Shaping an antibody against ribosomal protein bS16

This site on the bacterial small ribosomal subunit protein bS16 poses a mixed chemical problem: greasy side chains lie among arginines, histidines and acidic residues. A binder has to cover the nonpolar surface while finding partners for any polar groups it takes out of water.

The target sequence is: MVKLRMTKTGRNRHMTFRLVAADSRSPRDGRHIELLGHYDPHQKDNARKFSFDRERVEYWLGKGAQPSILVWSLLRKHGINKKTAGETRKKLSGKPA

The starting antibody Fv is: VH: QVQLQESGPGLVKPSETLSLTCTVSGFSVSSGFWHWVRQAPGKGLEWLGVIGLSGHTDYNTPFTSRLTISVDTSKNQFSLKLSSVTAADTAVYYCARDNFSYFDHWGQGTLVTVSS VL: EIVLTQSPDFQSVTPKEKVTITCRASQSIFTVLHWYQQKPDQSPKLLIKHASTLESGIPSRFSGSGSGTDFTLTINSLEAEDAATYYCQQYPMESVTFGQGTKLEIK

A model of the two together, with the target as the first chain:
């Protein structure tokens, strides 16, 4: 099973993250399958705060990869509308205000 | 359009420090991941290292004691310093930007010769 | 560390022939393998990304296939301008690795 998650980069006062596809059985700091993007929550330019390979993210989502809550919130804000079968069927049809 | 251009001396004496700069245009150096790759004459591509967000670096294992990659955001540049060079460090040096897993932009390359 | 081993190291080829180059990874890298062409005195040029996706502007005679550990670059009907060295590349968590290269010469 593949998950889309953030992994922390470095341990400095300026934490940044990598968006990765990873096997759910792998340790948190173990090998990931593919680097998909990067996220700098401290970036002042919102357009440069989060960037990712849209084609590869959509590929993994289409294969049933499960994004973490944080990853999904960021992807949605950047126009990703493709859903994992489980996540989408349960929640999104009943939620929007 | 993203463009990368290497610059620096073409000749370096043994035991000295090789120093190169890559000038980036069309993209902020502070927002990407920037690599150095080299190629000895007649040989294959050899990855040297990367500098990314917050200035974090990862270096290829043989180079960890001699290599420093740094960024200068005010000039939109990143740089390579390789200390204690020998003739084995004679190569064409490329800078490159990754697009997460592959290199979508490369500089033209600059030959550095290590010779007395 | 993931090691990429290409085969052959060198191949002398005739125009219009089909050419096949292989890349073997020491561990599974799924489909996260990329191919580059480097002509003499030029920078490497991306040909194929993610094992099989042709980069924009690359002639359709180039194709890629494979997953896991075994990958293939194919040139259907070689042209003289395809004389170059070809590299496979991966970049998962640890570090970037290139294959050792496959040099194609015409004739």
């Amino acid at each position: 099973m593949v998950k889309l998650r953030m992994t922390k980069t470095g341990r400095n006062r300026h934490m940044t993250f990598r968006l990765v596809a990873a096997d759910s059985r792998s340790p948190r700091d173990g090998r990931h399958i593919e680097l998909l993007g990067h996220y700098d929550p401290h970036q002042k330019d919102n357009a440069r705060k989060f960037s990712f390979d849209r084609e590869r993210v959509e590929y993994w989502l289409g294969k049933g990869a499960q994004p973490s809550i944080l990853v999904w919130s960021l992807l949605r804000k950047h126009g990703i509308n493709k859903k994992t079968a489980g996540e989408t069927r349960k929640k999104l049809s009943g939620k929007p205000a | 359009q993203v463009q990368l251009q290497e610059s620096g001396p073409g000749l370096v004496k043994p035991s000295e420090t090789l120093s190169l700069t890559c000038t980036v245009s069309g993209f902020s150096v502070s927002s990407g991941f920037w690599h150095w790759v080299r190629q000895a004459p007649g040989k294959g591509l050899e990855w040297l290292g990367v500098i990314g967000l917050s200035g974090h670096t990862d270096y290829n294992t043989p180079f960890t004691s001699r290599l420093t990659i740094s960024v200068d955001t005010s000039k939109n540049q990143f740089s390579l310093k390789l200390s204690s060079v020998t003739a084995a460090d004679t190569a064409v040096y490329y800078c490159a930007r990754d697009n997460f897993s592959y290199f979508d932009h490369w500089g033209q390359g600059t030959l550095v010769t290590v010779s007395s | 560390e993931i090691v990429l081993t290409q085969s052959p190291d060198f191949q002398s080829v005739t125009p219009k022939e089909k050419v096949t180059i292989t890349c073997r990874a020491s561990q599974s890298i799924f489909t996260v393998l990329h191919w580059y062409q480097q002509k003499p005195d030029q920078s490497p040029k991306l040909l194929i990304k993610h094992a099989s996706t042709l980069e924009s502007g690359i002639p359709s005679r180039f194709s890629g296939s494979g997953s896991g550990t075994d990958f293939t670059l194919t040139i259907n009907s070689l042209e003289a301008e395809d004389a170059a060295t070809y590299y496979c590349q991966q970049y998962p968590m640890e570090s970037v690795t290139f294959g050792q290269g496959t040099k194609l010469e015409i004739k």

All structures and binding effects here come from computation rather than measurement, so they may be mistaken. Antibody residues are marked heavy or light and numbered sequentially along each chain; their contact partners belong to the target. Each step is compared with the parent, the best design so far, which changes only when mutations are carried forward.

What happens with arginine in place of heavy Ser54 and tyrosine in place of heavy Phe100? The pair is expected to reduce affinity. In the parent, the CDR-H2 serine hydrogen-bonds to the backbone of target His14, and the CDR-H3 phenylalanine lies against target residues 36 to 38 and 51 to 53. The variant cannot be placed reliably, and this step does not separate the two mutations.

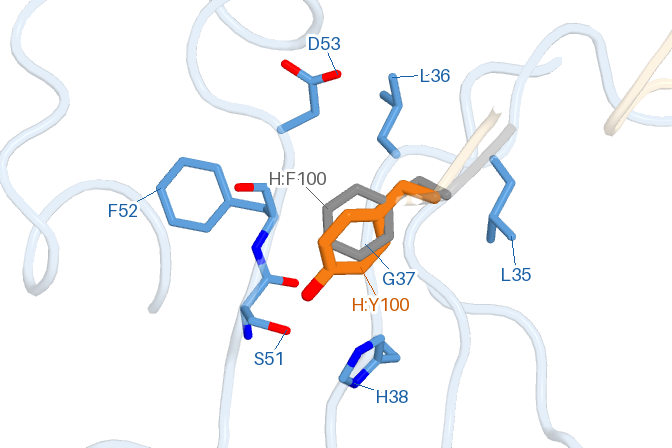
Tyrosine (orange) in place of heavy Phe100 (gray) is laid onto the parent's pose, with target residues including Leu36, His38 and Phe52 in blue. Here and below, any dashes link polar atoms that lie close in one sampled model; a bond that most other predictions lack is treated as absent in the text.

How does threonine fare in place of light Phe30? It is expected to hurt binding. The CDR-L1 ring rests on target Ile33, and a small, partly polar threonine probably covers that greasy side chain less well, though the variant's binding geometry is uncertain.

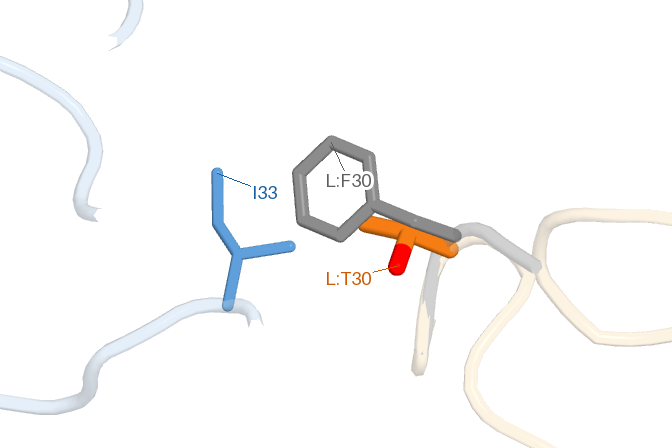
Threonine in place of light Phe30 is overlaid on the parent's pose beside target Ile33.

What about tyrosines in place of both heavy Phe33 and light Gln27? Together they are expected to enhance affinity greatly, and both are carried forward. In CDR-H1, the new ring keeps the contact with target His38 and adds Arg18. In CDR-L1, tyrosine still lies against target Arg31 but lacks glutamine's hydrogen bond. Target Arg18 trades a salt bridge with heavy Asp58 for one with heavy Asp98 and gains a hydrogen bond from light Tyr91, while light Val32 reaches target Ile33. Fuller engagement of Arg18 may explain the gain, but neither mutation can be credited alone.

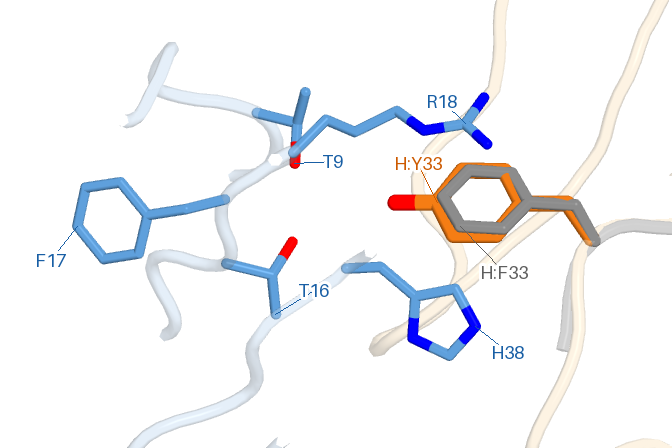
Tyrosine in place of heavy Phe33 is shown with target Thr16, Arg18 and His38.

Does proline in place of heavy Ser28 make a difference? It is expected to help, and it joins the parent. The CDR-H1 serine only grazes target Arg48, whereas proline sits against it, as heavy Ser31 now does too. Proline's ring may offer nonpolar surface to the arginine's long chain while steadying the loop.

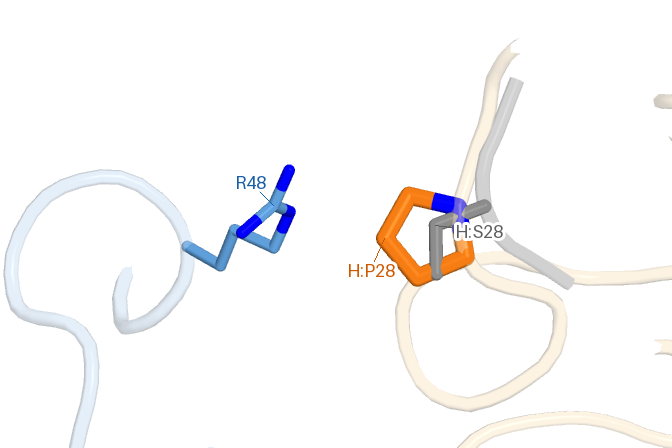
Proline in place of heavy Ser28 appears beside target Arg48.

What does isoleucine do in place of heavy Leu53? This CDR-H2 mutation is expected to reduce affinity. Both isomers touch target Thr16 and His38, but heavy Ser54 loses its bond to the target His14 backbone, while heavy Ser30 gains one to Arg48. Branching nearer the backbone may shift how the loop sits.

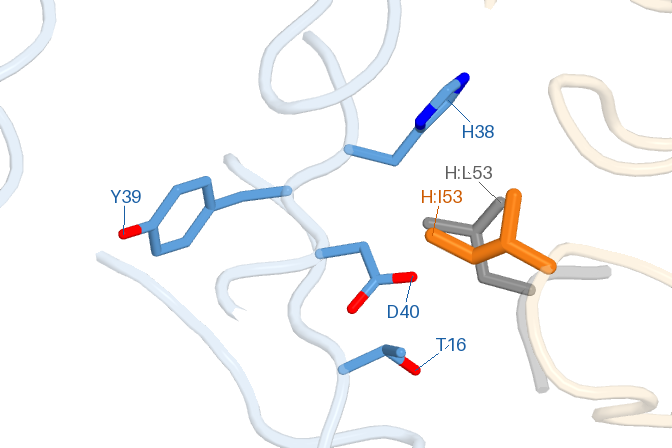
Isoleucine in place of heavy Leu53 is drawn with target Thr16, His38 and Asp40.

What follows from histidine in place of heavy Leu53 plus tyrosine in place of light Met93? The combination is expected to hurt badly. Histidine leaves target Thr16 and His38 and merely brushes Gln43 and Arg48. In CDR-L3, where methionine touches target Arg31 and His32, tyrosine meets Thr7, Thr9, Arg18 and His32, with hydrogen bonds to Lys8 and Arg18 that involve backbone atoms. Meanwhile heavy Pro28 loses target Arg48, heavy Tyr33 loses Arg18, and heavy Ser54 loses its His14 bond. These losses appear to outweigh the new contacts, though either mutation could contribute.

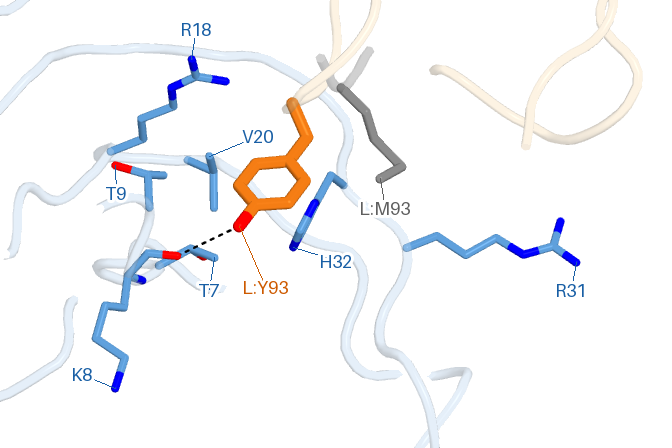
Tyrosine in place of light Met93 is shown among target Thr7, Lys8, Arg18 and His32.

And threonines in place of heavy Leu53 and light Pro92? A large reduction in affinity is expected. Heavy Thr53 gives up target Thr16 and His38 and scarcely reaches Asp40. In CDR-L3, faint contacts with target His32, Ile33 and Leu35 dwindle to His32 alone. Heavy Ser54 again loses its His14 bond as heavy Ser30 gains one to Arg48. Lost leucine packing is a plausible cause, but removing proline may also loosen CDR-L3.

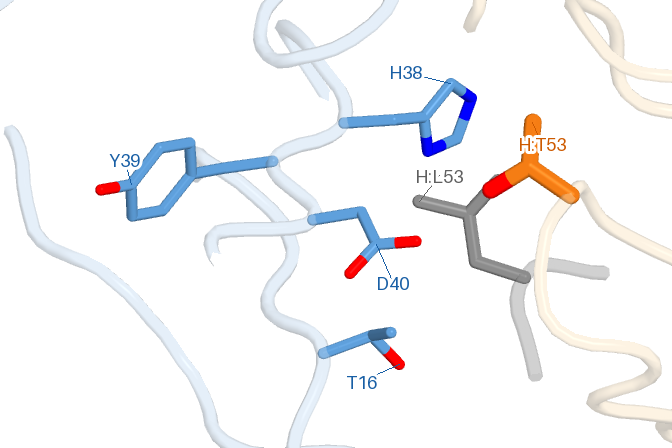
Threonine in place of heavy Leu53 appears with target Thr16, His38 and Asp40.

What comes of phenylalanine in place of heavy Tyr33 and threonine in place of heavy Ser54? They are expected to hurt binding severely. The parent's tyrosine lies against target Arg18 and His38, and its serine bonds to His14. The missing hydroxyl or the added methyl could disturb these contacts, but no dependable structure emerges to tell which.

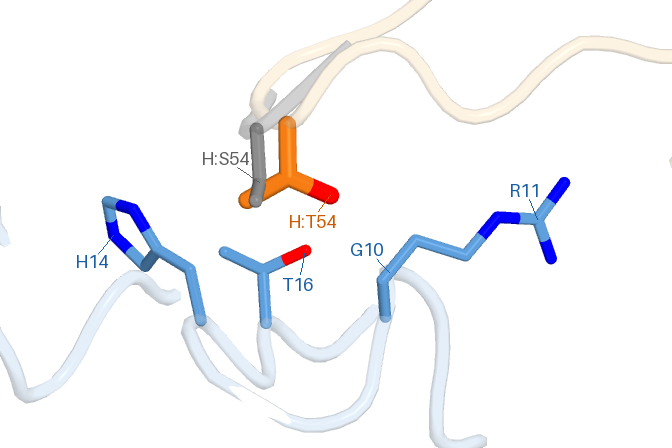
Threonine in place of heavy Ser54 is shown with target His14 and Thr16.

How does the site respond to tyrosine in place of heavy Leu53? The mutation is expected to reduce affinity sharply. The ring touches target His38 and Asp40 and hydrogen-bonds to Ser51, but the Thr16 contact disappears, as does the bond from heavy Ser54 to His14. The longer side chain seems to reach new partners at the expense of the loop's fit.

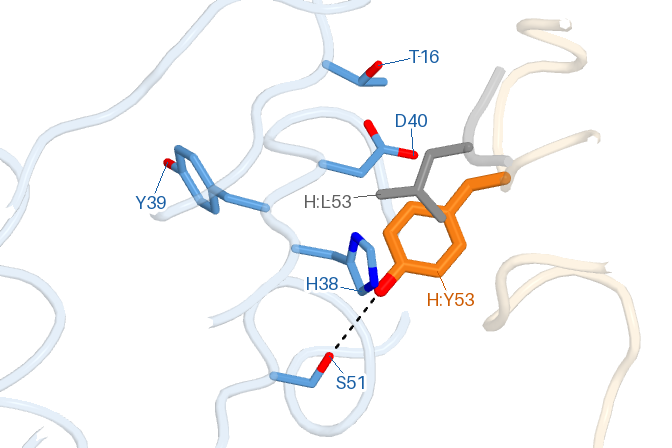
Tyrosine in place of heavy Leu53 is drawn with target Thr16, His38, Asp40 and Ser51.

What about isoleucine in place of heavy Tyr33 with leucine in place of light Met93? Affinity is expected to fall steeply. Isoleucine lacks the flat ring that meets target Arg18 and His38, which may be the main cost. The variant's contacts are uncertain, however, and this step isolates neither mutation.

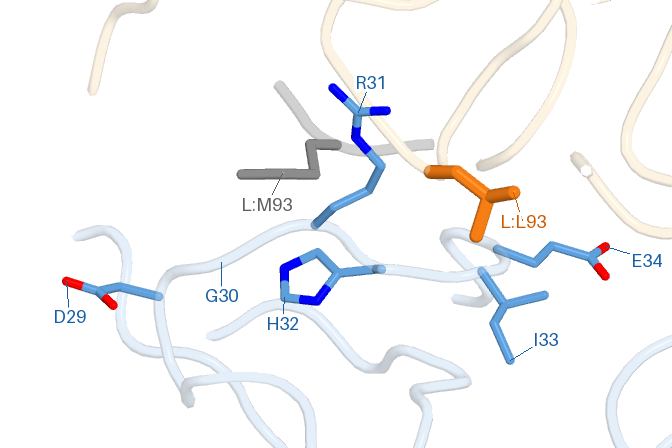
Leucine in place of light Met93 is laid onto the parent's pose near target Arg31, His32 and Ile33.

How does aspartate fare in place of light Thr31? It is expected to enhance affinity and is carried forward. The CDR-L1 threonine hardly reaches target Arg56 and Tyr59, whereas aspartate forms a salt bridge with Arg56, and light Met93 also picks up Thr7. The new charge pair apparently outweighs repulsion from nearby target Glu34.

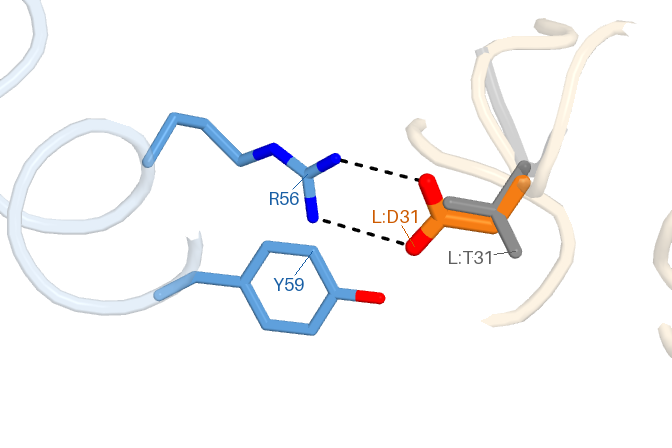
Aspartate in place of light Thr31 appears with target Arg56 and Tyr59.

What does tryptophan do in place of heavy Leu53? It is expected to hurt. The ring keeps target His38 and adds Asp40 and Arg48 but leaves Thr16, and heavy Pro28 loses its Arg48 contact. New hydrogen bonds, from heavy Ser30 and Ser31 to Arg48 and from heavy His56 to the Gly10 backbone, do not seem to repay the lost packing.

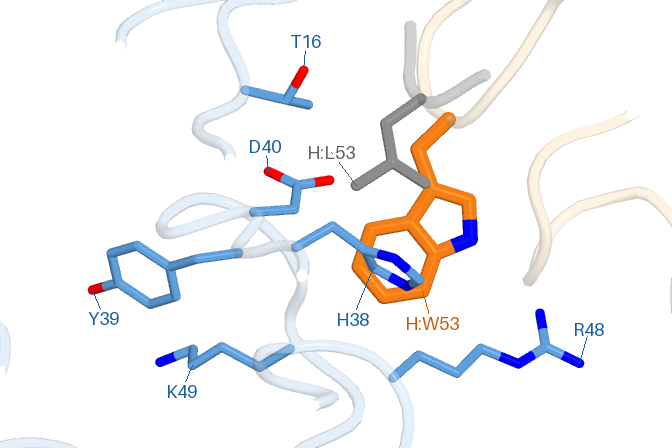
Tryptophan in place of heavy Leu53 is shown with target Thr16, His38, Asp40 and Arg48.

And glutamine in place of light His50? This CDR-L2 mutation is expected to reduce affinity greatly. Histidine hydrogen-bonds to target Glu34 and Arg56 while resting against the arginine. A flexible amide probably cannot do all three jobs, though the variant's position on the target is unresolved.

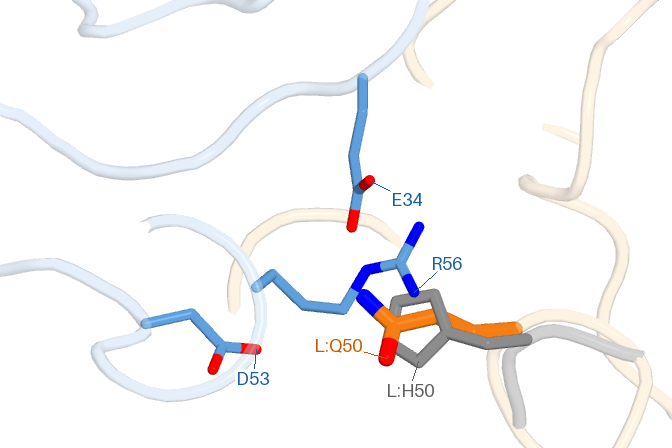
Glutamine in place of light His50 is overlaid on the parent's pose with target Glu34, Asp53 and Arg56.

What follows from serine in place of light Val32? The change is expected to hurt binding. Valine's packing against target Glu34 gives way to a hydrogen bond with the Ile33 backbone. Light Tyr27 gains a bond to target Arg31, but light His50 loses its bond to Glu34, suggesting that valine helps position the glutamate.

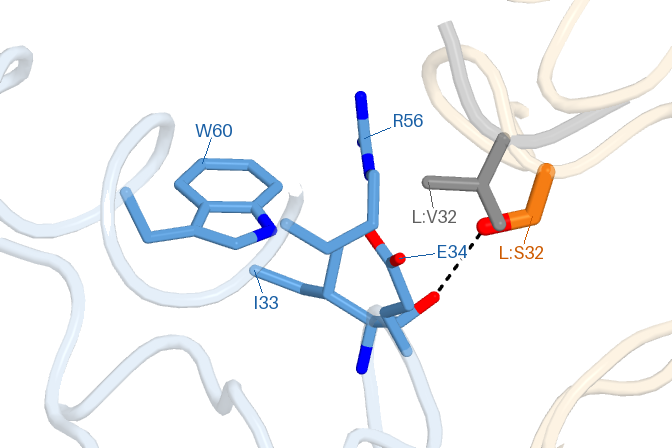
Serine in place of light Val32 is drawn with target Ile33, Glu34 and Arg56.

How does tyrosine in place of heavy Phe100 fare alone? Affinity is expected to stay about the same, so the parent keeps phenylalanine. Both rings cover target residues 35 to 38 and 51 to 53. Tyrosine adds hydrogen bonds to Ser51 and the Phe52 backbone, which may only repay the cost of taking its hydroxyl out of water. This points to heavy Arg54 as the likelier liability in the first step, although the parent has since changed.

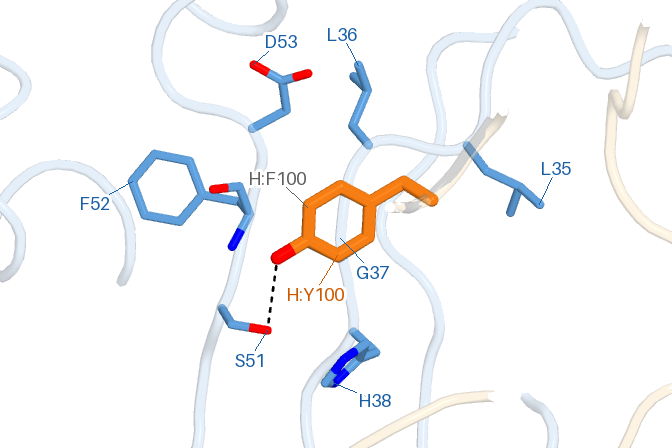
Tyrosine in place of heavy Phe100 appears among target Leu36, His38, Ser51 and Phe52.

What does leucine in place of light Met93 do by itself? It is expected neither to help nor to hurt appreciably, and methionine stays. Leucine retains target Arg18, His32 and Leu35, losing Thr7 and a hydrogen bond from its own backbone to Arg18. The shared packing seems sufficient, which implicates heavy Ile33 in the earlier pairing.

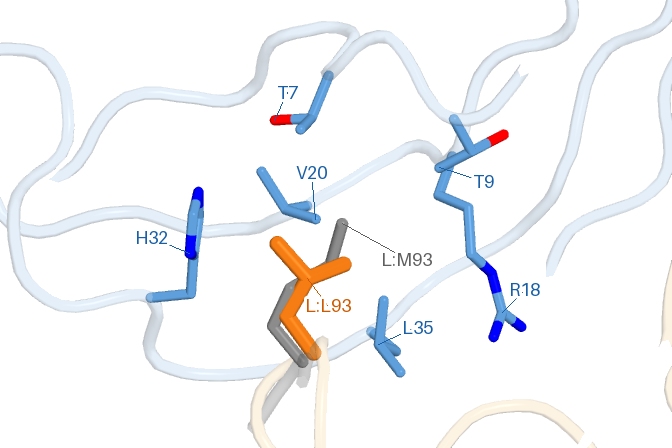
Leucine in place of light Met93 is shown with target Thr7, Arg18, His32 and Leu35.

The best design overall carries heavy Pro28, heavy Tyr33, light Tyr27 and light Asp31, and is expected to bind far better than the start. Its sequence is: VH: QVQLQESGPGLVKPSETLSLTCTVSGFPVSSGYWHWVRQAPGKGLEWLGVIGLSGHTDYNTPFTSRLTISVDTSKNQFSLKLSSVTAADTAVYYCARDNFSYFDHWGQGTLVTVSS VL: EIVLTQSPDFQSVTPKEKVTITCRASYSIFDVLHWYQQKPDQSPKLLIKHASTLESGIPSRFSGSGSGTDFTLTINSLEAEDAATYYCQQYPMESVTFGQGTKLEIK

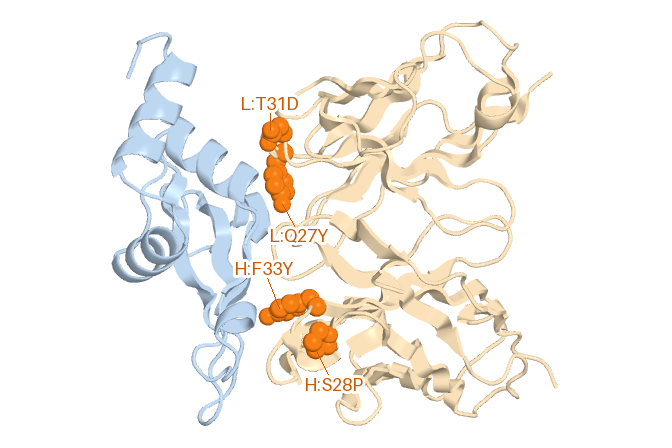
The whole final complex shows the target in pale blue and the binder in pale orange, with side chains that differ from the start as orange spheres.

On the heavy chain, the predictions favor an aromatic ring at 100 over target residues 35 to 38 and 51 to 53, tyrosine at 33 against Arg18 and His38, and proline at 28 beside Arg48. They prefer leucine at heavy 53 to every alternative tried, with a small serine at heavy 54 bonding to the His14 backbone. Heavy Asp58 and light Tyr91 give target Arg18 its polar partners.

On the light chain, they favor phenylalanine at 30 and valine at 32 over target Ile33 and Glu34, aspartate at 31 paired with Arg56, and histidine at 50 bridging Glu34 and Arg56. Light 93 accepts methionine or leucine, while light Tyr27 is supported only together with heavy Tyr33. The changes to avoid are those that reshape heavy 53, remove light His50, or trade well-fitted nonpolar side chains for small polar ones, since extra hydrogen bonds alone are not predicted to make up for lost fit.